Client: The target is a DUF2262 domain-containing protein from Eubacteriales.

Target sequence: MYNFTLDQFIHKKVIEINDRYPLFIFEENVTLMIECSWRLRDNETIVVGCSEYNSKETHKKTHKKLLDLLKGQAIQHIECIPPVSDLLIHFSNGLYLELFSNSTEYESWTLADEKGFQLVSAPGGKVCFFE

Starting nanobody, numbered sequentially: QVQLVESGGGLVQAGGSLRLSCAASGIDERPDLHAWYRQDPGKQRALVARINSGFRIYYDDSVKGRFTISRDNAKNTVHLQMNSLKPEDTAVYYCNALDFSDSKAYWGQGTQVTVSS

In silico complex, binder last:
Amino acid sequence: MYNFTLDQFIHKKVIEINDRYPLFIFEENVTLMIECSWRLRDNETIVVGCSEYNSKETHKKTHKKLLDLLKGQAIQHIECIPPVSDLLIHFSNGLYLELFSNSTEYESWTLADEKGFQLVSAPGGKVCFFE
Amino acid sequence: QVQLVESGGGLVQAGGSLRLSCAASGIDERPDLHAWYRQDPGKQRALVARINSGFRIYYDDSVKGRFTISRDNAKNTVHLQMNSLKPEDTAVYYCNALDFSDSKAYWGQGTQVTVSS
Repeated sequence: MYNFTLDQFIHKKVIEINDRYPLFIFEENVTLMIECSWRLRDNETIVVGCSEYNSKETHKKTHKKLLDLLKGQAIQHIECIPPVSDLLIHFSNGLYLELFSNSTEYESWTLADEKGFQLVSAPGGKVCFFE
Repeated sequence: QVQLVESGGGLVQAGGSLRLSCAASGIDERPDLHAWYRQDPGKQRALVARINSGFRIYYDDSVKGRFTISRDNAKNTVHLQMNSLKPEDTAVYYCNALDFSDSKAYWGQGTQVTVSS
């Protein structure tokens, strides 16, 4: 069991998704920076894939689809998954965002607020909590 | 023991520029210098900009397009170039570093930025 809670993020809505990494911005300037493999799925199907997001030819339309599906959706469940800090987010429209930590050298994702809270999937998949 | 030292603050007129710098000092550890926060009088500290070790960047909307964060991993420094400054940018600015080996965060003592109209 981790020594932190993610309950404070329940019900926060997606305000914006920057098309870089992507970078999610939730209510109250909570941010999720994604630097690893990921997918958006429903119960049966991958709906948005990071492969298409990271492809020059398909990035723009894939980002638009991601934003259209998630803007305004609230976090219903969020869970950091041992042993290597994968992240699962279940949204109010029934979609699941799954992050797969995949780096030995870099952060895979960072969840942060504006006040100094930071939860980081650090190199190697160690989860580091800061406040 | 690690200490973070900010520099580059001061008094400047609206429309002016400042460059903040932060470096770590310490014997055994090189924490990851990655962010600038600011604190207005009577308010909580707020994130201004963040740059991860892979150079992925976040800016608060109030500074986007005016401020530029950068880092030098070899020198373990982080910088904030602040252009087109406004009186509402007046605050104490703090750099932040993270040490992933022990999950400790480090903060500097702050540098005052004052923007006069």

Consultant: All structures and effects here come from computational prediction, not measurement.

Client: Do the binder changes G54R, R56Y and F100Y weaken or strengthen association with the target?

Consultant: They strengthen it, by prediction. In CDR2, R54 adds a salt bridge and a backbone hydrogen bond with target E35 and rests against target Y106, where glycine offered little. Y56 covers target Y21, M33 and E35, as arginine did. In CDR3, Y100 keeps phenylalanine's seat among target V120, A122, P123, C128 and F130, and adds a hydrogen bond to target E107. The new polar contacts plausibly help. All three changes carry forward.

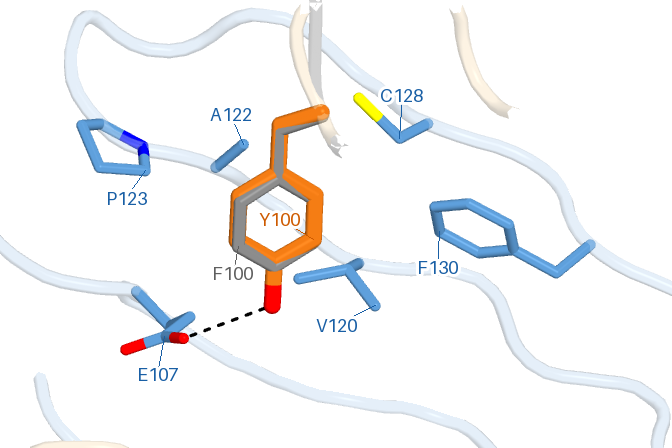
F100Y, with the old side chain gray, the new one orange, and target E107, V120, A122, P123, C128 and F130 blue. Here and below, any dashes link polar atoms that lie close in one sampled model; some don't hold up in repeat predictions, and the text doesn't count them.

Client: Would L98F and A105I hurt how this binder sticks?

Consultant: Yes, they're predicted to hurt badly, leaving no reliable pose. In CDR3, L98 lies against target F130, which A105 only grazes. Two larger side chains may crowd that spot.

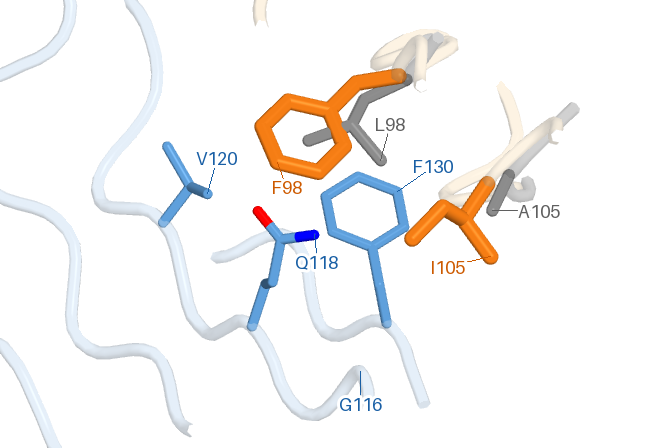
L98F and A105I near target Q118, V120 and F130.

Client: Should S53N, S101A and S103A be avoided?

Consultant: As a set, yes; predicted binding drops. Binder S53 hydrogen-bonds to target E107, whereas N53 finds no stable partner. A101 keeps the backbone bond to target K126, and position 103 had only faint contacts to lose, so the CDR2 change is the likeliest cause.

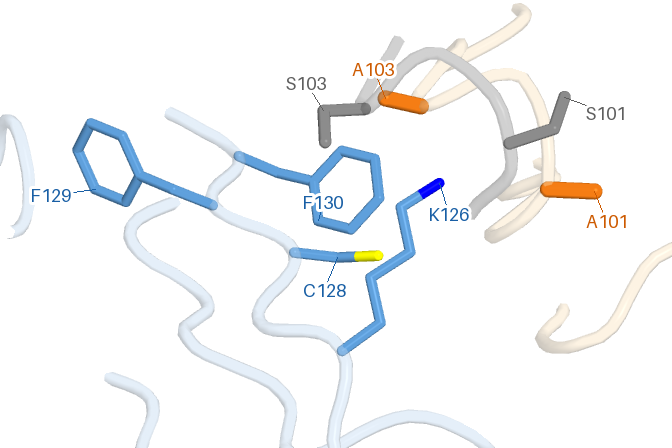
S103A and S101A near target K126, C128 and F130.

Client: Do R50H and S103E make the binder stick better?

Consultant: No, modelled binding gets worse. Binder R50 hydrogen-bonds to target T31, while the shorter histidine leans on target M33 instead. E103 gains contact with target K126 and C128, apparently too little to compensate.

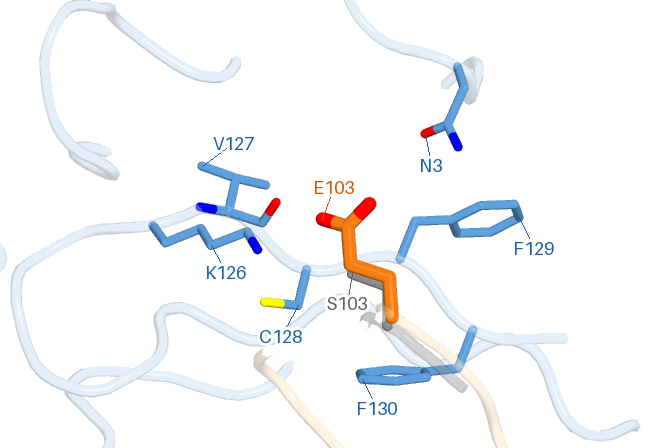
S103E beside target K126 and C128.

Client: Do S53G, Y56P and K104A weaken or strengthen the association?

Consultant: They weaken it sharply in the prediction, and the pose shifts. G53 gives up the bond to target E107, and P56 only brushes target Y21, abandoning M33 and E35. Binder framework contacts with target E114 and G116 also go. Position 104 is peripheral either way, so I suspect the CDR2 losses.

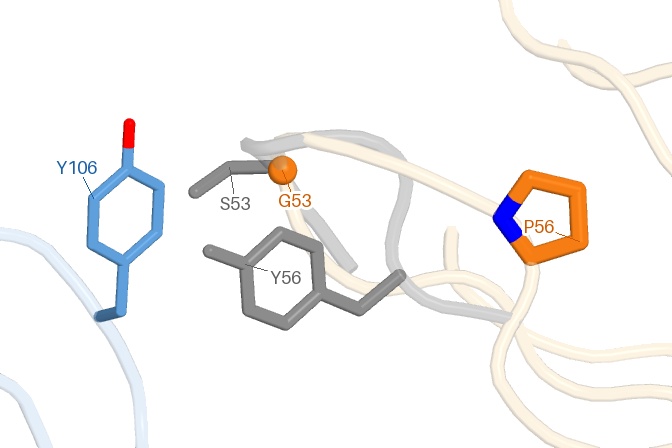
Y56P and S53G near target Y106, with the old binder overlaid on the new pose.

Client: Would H34D and S101P hurt?

Consultant: Yes, they're expected to. In CDR1, H34 hydrogen-bonds to target Q118, and aspartate doesn't. Binder S101 bonds through its backbone to target K126, a link lost with proline, which has no amide hydrogen to donate. Either loss could matter.

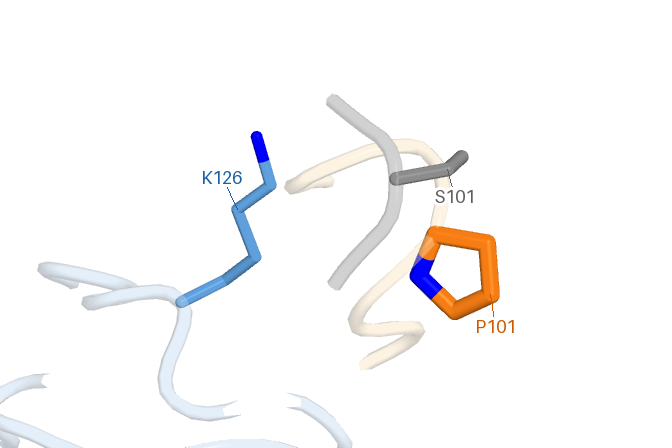
S101P beside target K126.

Client: Should N52T, S103E and A105E be avoided?

Consultant: No, they boost predicted binding. T52 keeps asparagine's hydrogen bond to target E35 and fits closely against both E35 and E107. In CDR3, two marginal positions find polar partners: E103 forms a salt bridge with target K126, and the binder's E105 hydrogen-bonds to target Q118. S103E also appeared in the losing pair with R50H, so its companions seem to matter. All three carry forward.

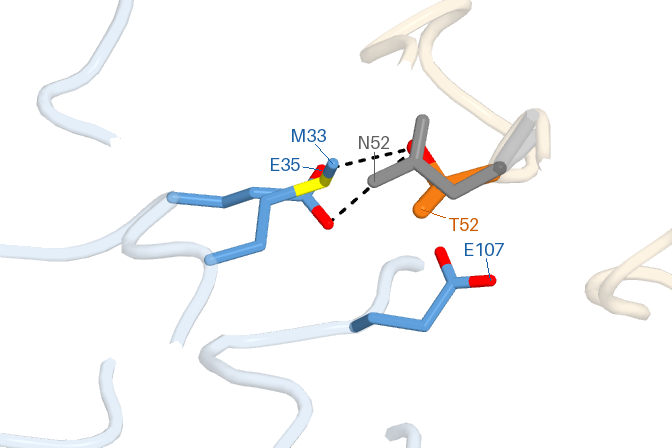
N52T among target M33, E35 and E107.

Client: Do S53G and Y56F make it stick better?

Consultant: No, computed binding falls below the best design so far. G53 retains the backbone bond to target E107 but loses the one from serine's hydroxyl. F56 still meets target Y21 and E35, but no longer M33. Each change removes a hydroxyl, and either could be responsible.

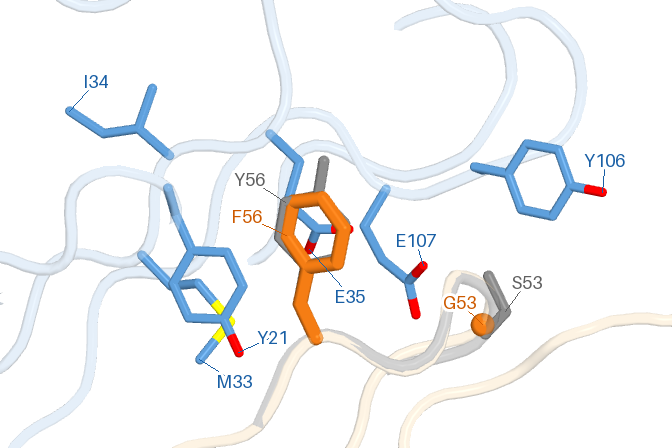
Y56F and S53G near target Y21, M33, E35 and E107.

Client: Do R54N, L98F and Y100R weaken or strengthen the association?

Consultant: They're predicted to weaken it greatly, with no trustworthy pose. Binder R54 had engaged target E35 and Y106, and L98 target F130. Y100R also puts a charge into the mostly nonpolar patch around target V120, A122 and C128, a plausible liability. L98F has now featured in two such rounds, though never alone.

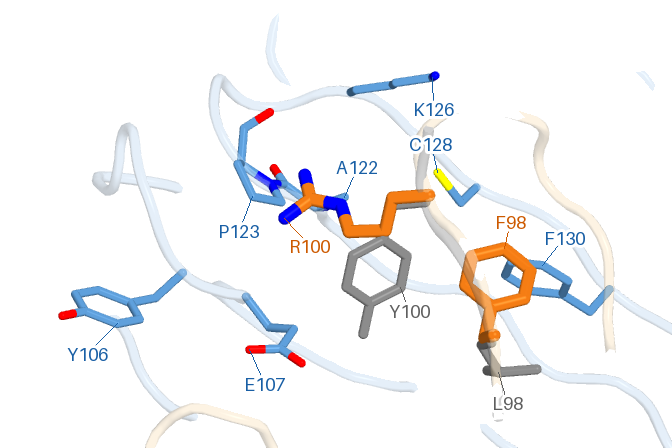
Y100R and L98F near target E107, A122, C128 and F130, with the variant overlaid on the earlier pose.

Client: Would T52F, Y56S and D99N hurt?

Consultant: Yes, severely by prediction, and the binder can't be placed with confidence. Phenylalanine cannot supply T52's hydrogen bond to target E35, and serine offers far less surface to target Y21 and M33 than Y56. Binder D99 scarcely meets the target, making it a weaker suspect.

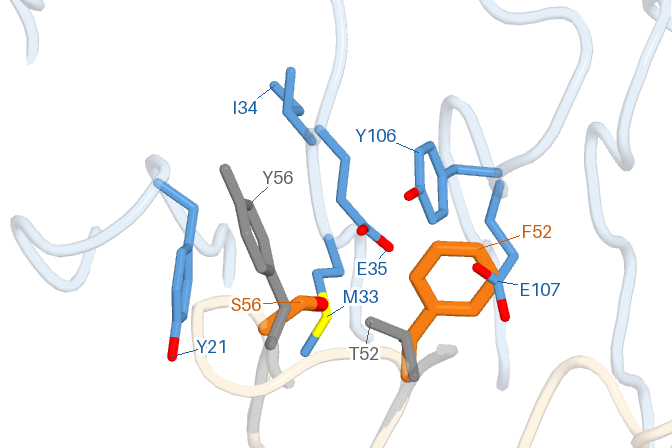
T52F and Y56S near target Y21, M33 and E35, with the variant overlaid on the earlier pose.

Client: Should S53E and S101R be avoided?

Consultant: Together, yes; expected binding drops. E53 trades both of serine's bonds to target E107 for a negative charge next to that glutamate. The likely repulsion seems to outweigh R101's backbone bond to target K126.

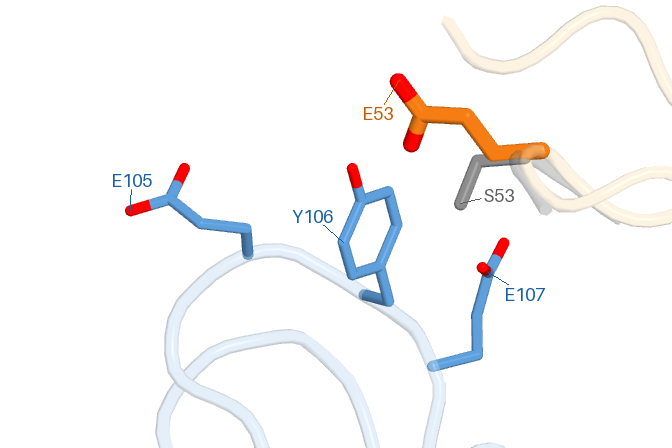
S53E beside target E105, Y106 and E107.

Client: Do S53G, E103V and K104A make it stick better?

Consultant: No, modelled binding is much worse, without a dependable pose. The changes remove the hydroxyl that bonds to target E107 and the acid that pairs with target K126, possibly loosening both loops at once. Binder K104 only skims target F130, so contacts say little about its part.

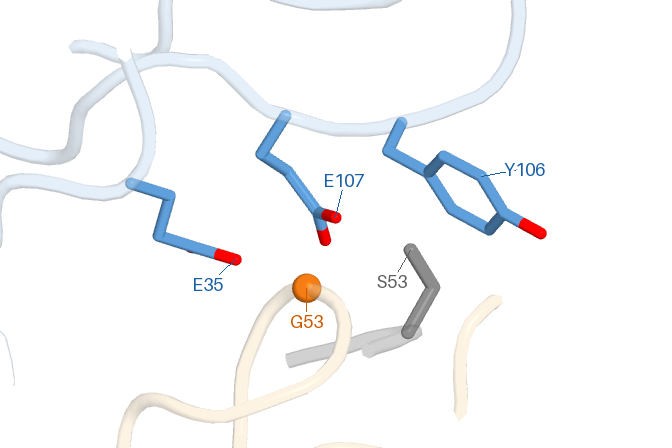
S53G near target E35, Y106 and E107, with the variant overlaid on the earlier pose.

Client: Do L33M, T52L and E105F weaken or strengthen the association?

Consultant: The prediction is a large weakening, and no convincing pose emerges. Binder T52 and E105 hydrogen-bond to target E35 and Q118, respectively, and neither nonpolar replacement can do that. L33, in CDR1, makes only faint contact with target E107 and T110.

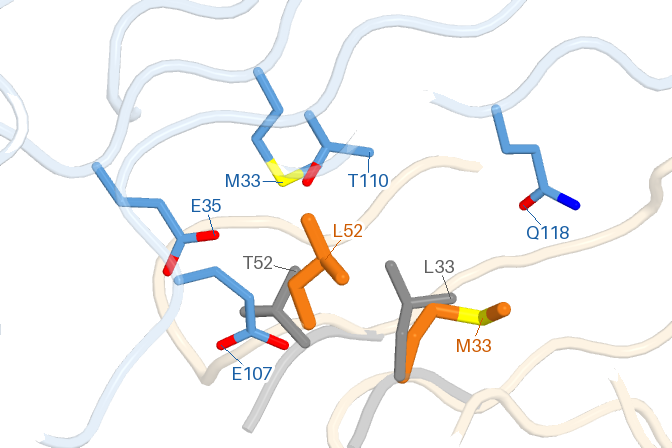
T52L and L33M near target E35, E107 and T110, with the variant overlaid on the earlier pose.

Client: Would S53L, Y100I and E105T hurt?

Consultant: Yes, they're predicted to hurt a lot. L53 rests on target Y106 but drops both bonds to E107. I100 still reaches target V120, A122 and C128, yet loses E107, P123, K126 and F130. T105 lets go of target Q118. A nonpolar side chain alone apparently can't replace tyrosine's reach and hydrogen bonding.

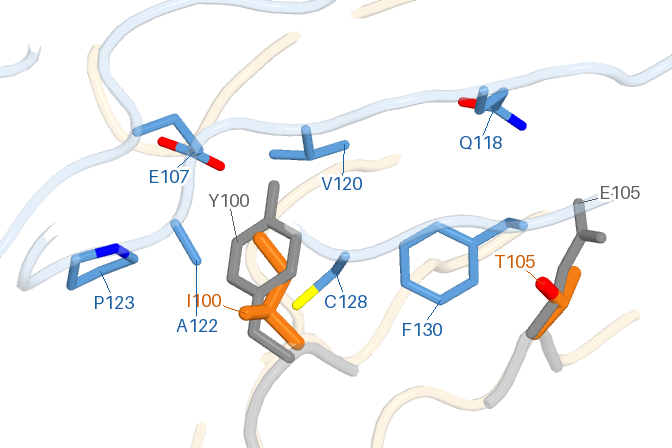
Y100I and E105T near target E107, Q118, V120, C128 and F130.

Client: Should S53R and Y58L be avoided?

Consultant: No, they raise predicted binding. R53 keeps the backbone bond to target E107, lies along target Y106 and E107, and hydrogen-bonds to the backbone of the target's E105. A long, positive side chain plausibly suits this acidic loop. L58 gives up tyrosine's close contact with target L23 and T31 and its bond to N29, so R53 is the likelier contributor, though it isn't isolated. Meanwhile, binder E103 and E105 exchange their polar links for contact with target C128 and F130. Both changes carry forward.

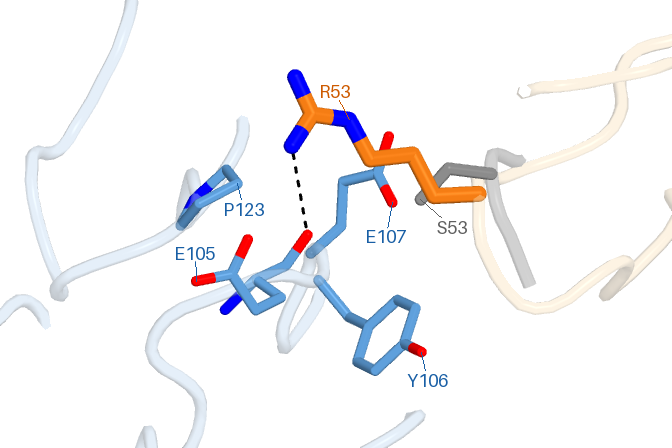
S53R against target E105, Y106 and E107.

Client: Do F55I, L58F and Y100M make it stick better?

Consultant: No, computed binding is far worse. M100 reaches target V120, A122, C128 and F130, but loses P123 and the bonds to E107 and K126. Binder R53 also slips off target E107. F58 restores contact with target L23 and T31, and position 55 stays marginal, which points toward the missing tyrosine.

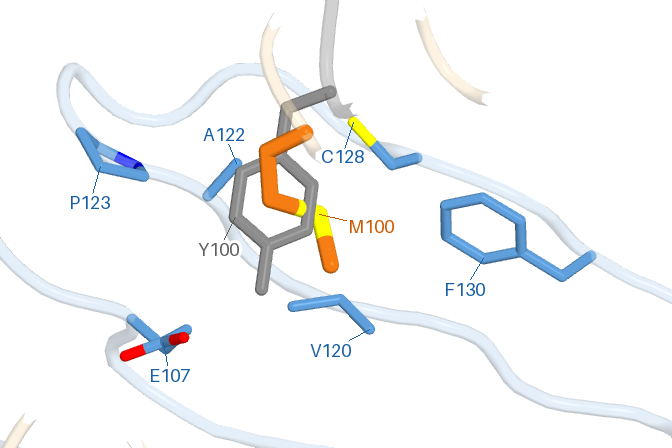
Y100M among target E107, V120, A122, P123, C128 and F130.

Client: Do R53H, Y56D and Y100R weaken or strengthen the association?

Consultant: They weaken it greatly in the prediction, and the pose is unresolved. Histidine lacks arginine's reach along target E105 to E107, D56 would bring an acid near target E35, and R100 replaces the ring seated among target V120, A122 and C128. Any of these could contribute.

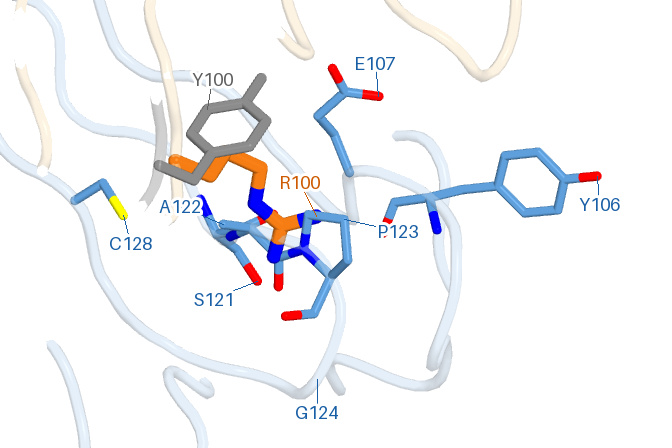
Y100R near target E107, A122, P123 and C128, with the variant overlaid on the earlier pose.

Client: Would R53F, Y56N and E103Y hurt?

Consultant: Yes, they're expected to hurt. F53 keeps target Y106 and the backbone bond to E107, but loses the bond to the target's E105. Binder R54 and S101 lose hydrogen bonds too. However, N56 keeps tyrosine's neighbors and adds a bond to target E35, while Y103 touches target K126 as well as C128, so contacts only partly explain the drop.

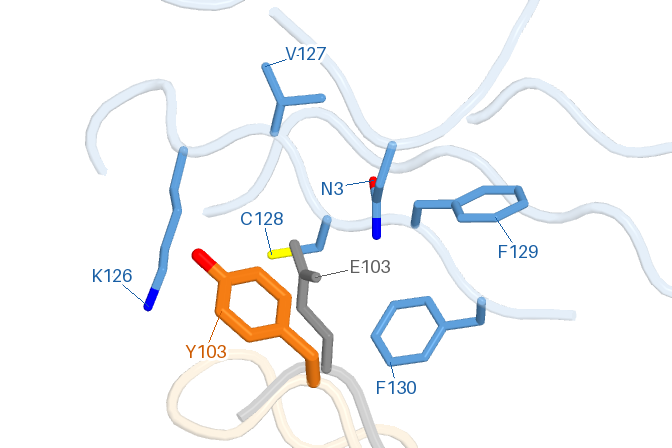
E103Y beside target K126 and C128.

Client: Which design is best overall?

Consultant: The one combining N52T, S53R, G54R, R56Y, Y58L, F100Y, S103E and A105E. It is predicted to bind far better than the start, with a confidently modelled interface.

Final sequence: QVQLVESGGGLVQAGGSLRLSCAASGIDERPDLHAWYRQDPGKQRALVARITRRFYILYDDSVKGRFTISRDNAKNTVHLQMNSLKPEDTAVYYCNALDYSDEKEYWGQGTQVTVSS

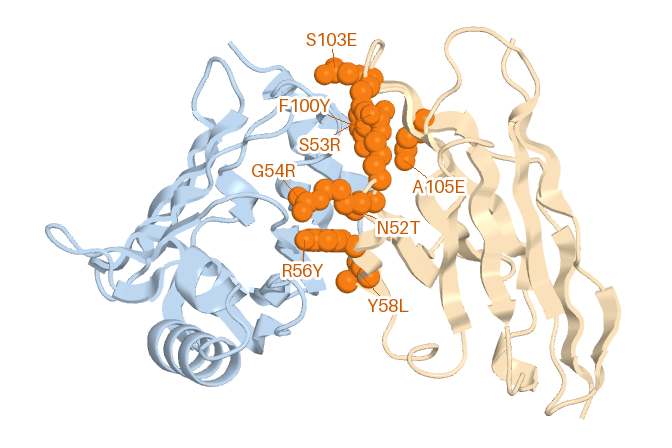
The final complex, with the target pale blue, the binder pale orange, and side chains that differ from the start as orange spheres.

Client: What does this target want from a binder?

Consultant: The predictions favor a grip shared by two loops, though changes came in groups and individual roles are inferred. In CDR2, they favor a small hydrogen-bonding residue at 52 for target E35, arginines at 53 and 54 along the acidic surface around target E35 and E105 to E107, and tyrosine at 56 over target Y21 and M33.

In CDR3, they favor tyrosine at 100, covering the patch of target V120, A122, P123, C128 and F130 while bonding to E107. Leucine at 98 sits against target F130, and 101 needs a backbone free to bond with target K126. Glutamates fit at 103 and 105, although their partners vary.

The predictions argue against bulky nonpolar residues at binder position 52, glycine or an acid at 53, phenylalanine at 98, proline at 56 or 101, and trading the ring at 100 for an aliphatic or charged side chain.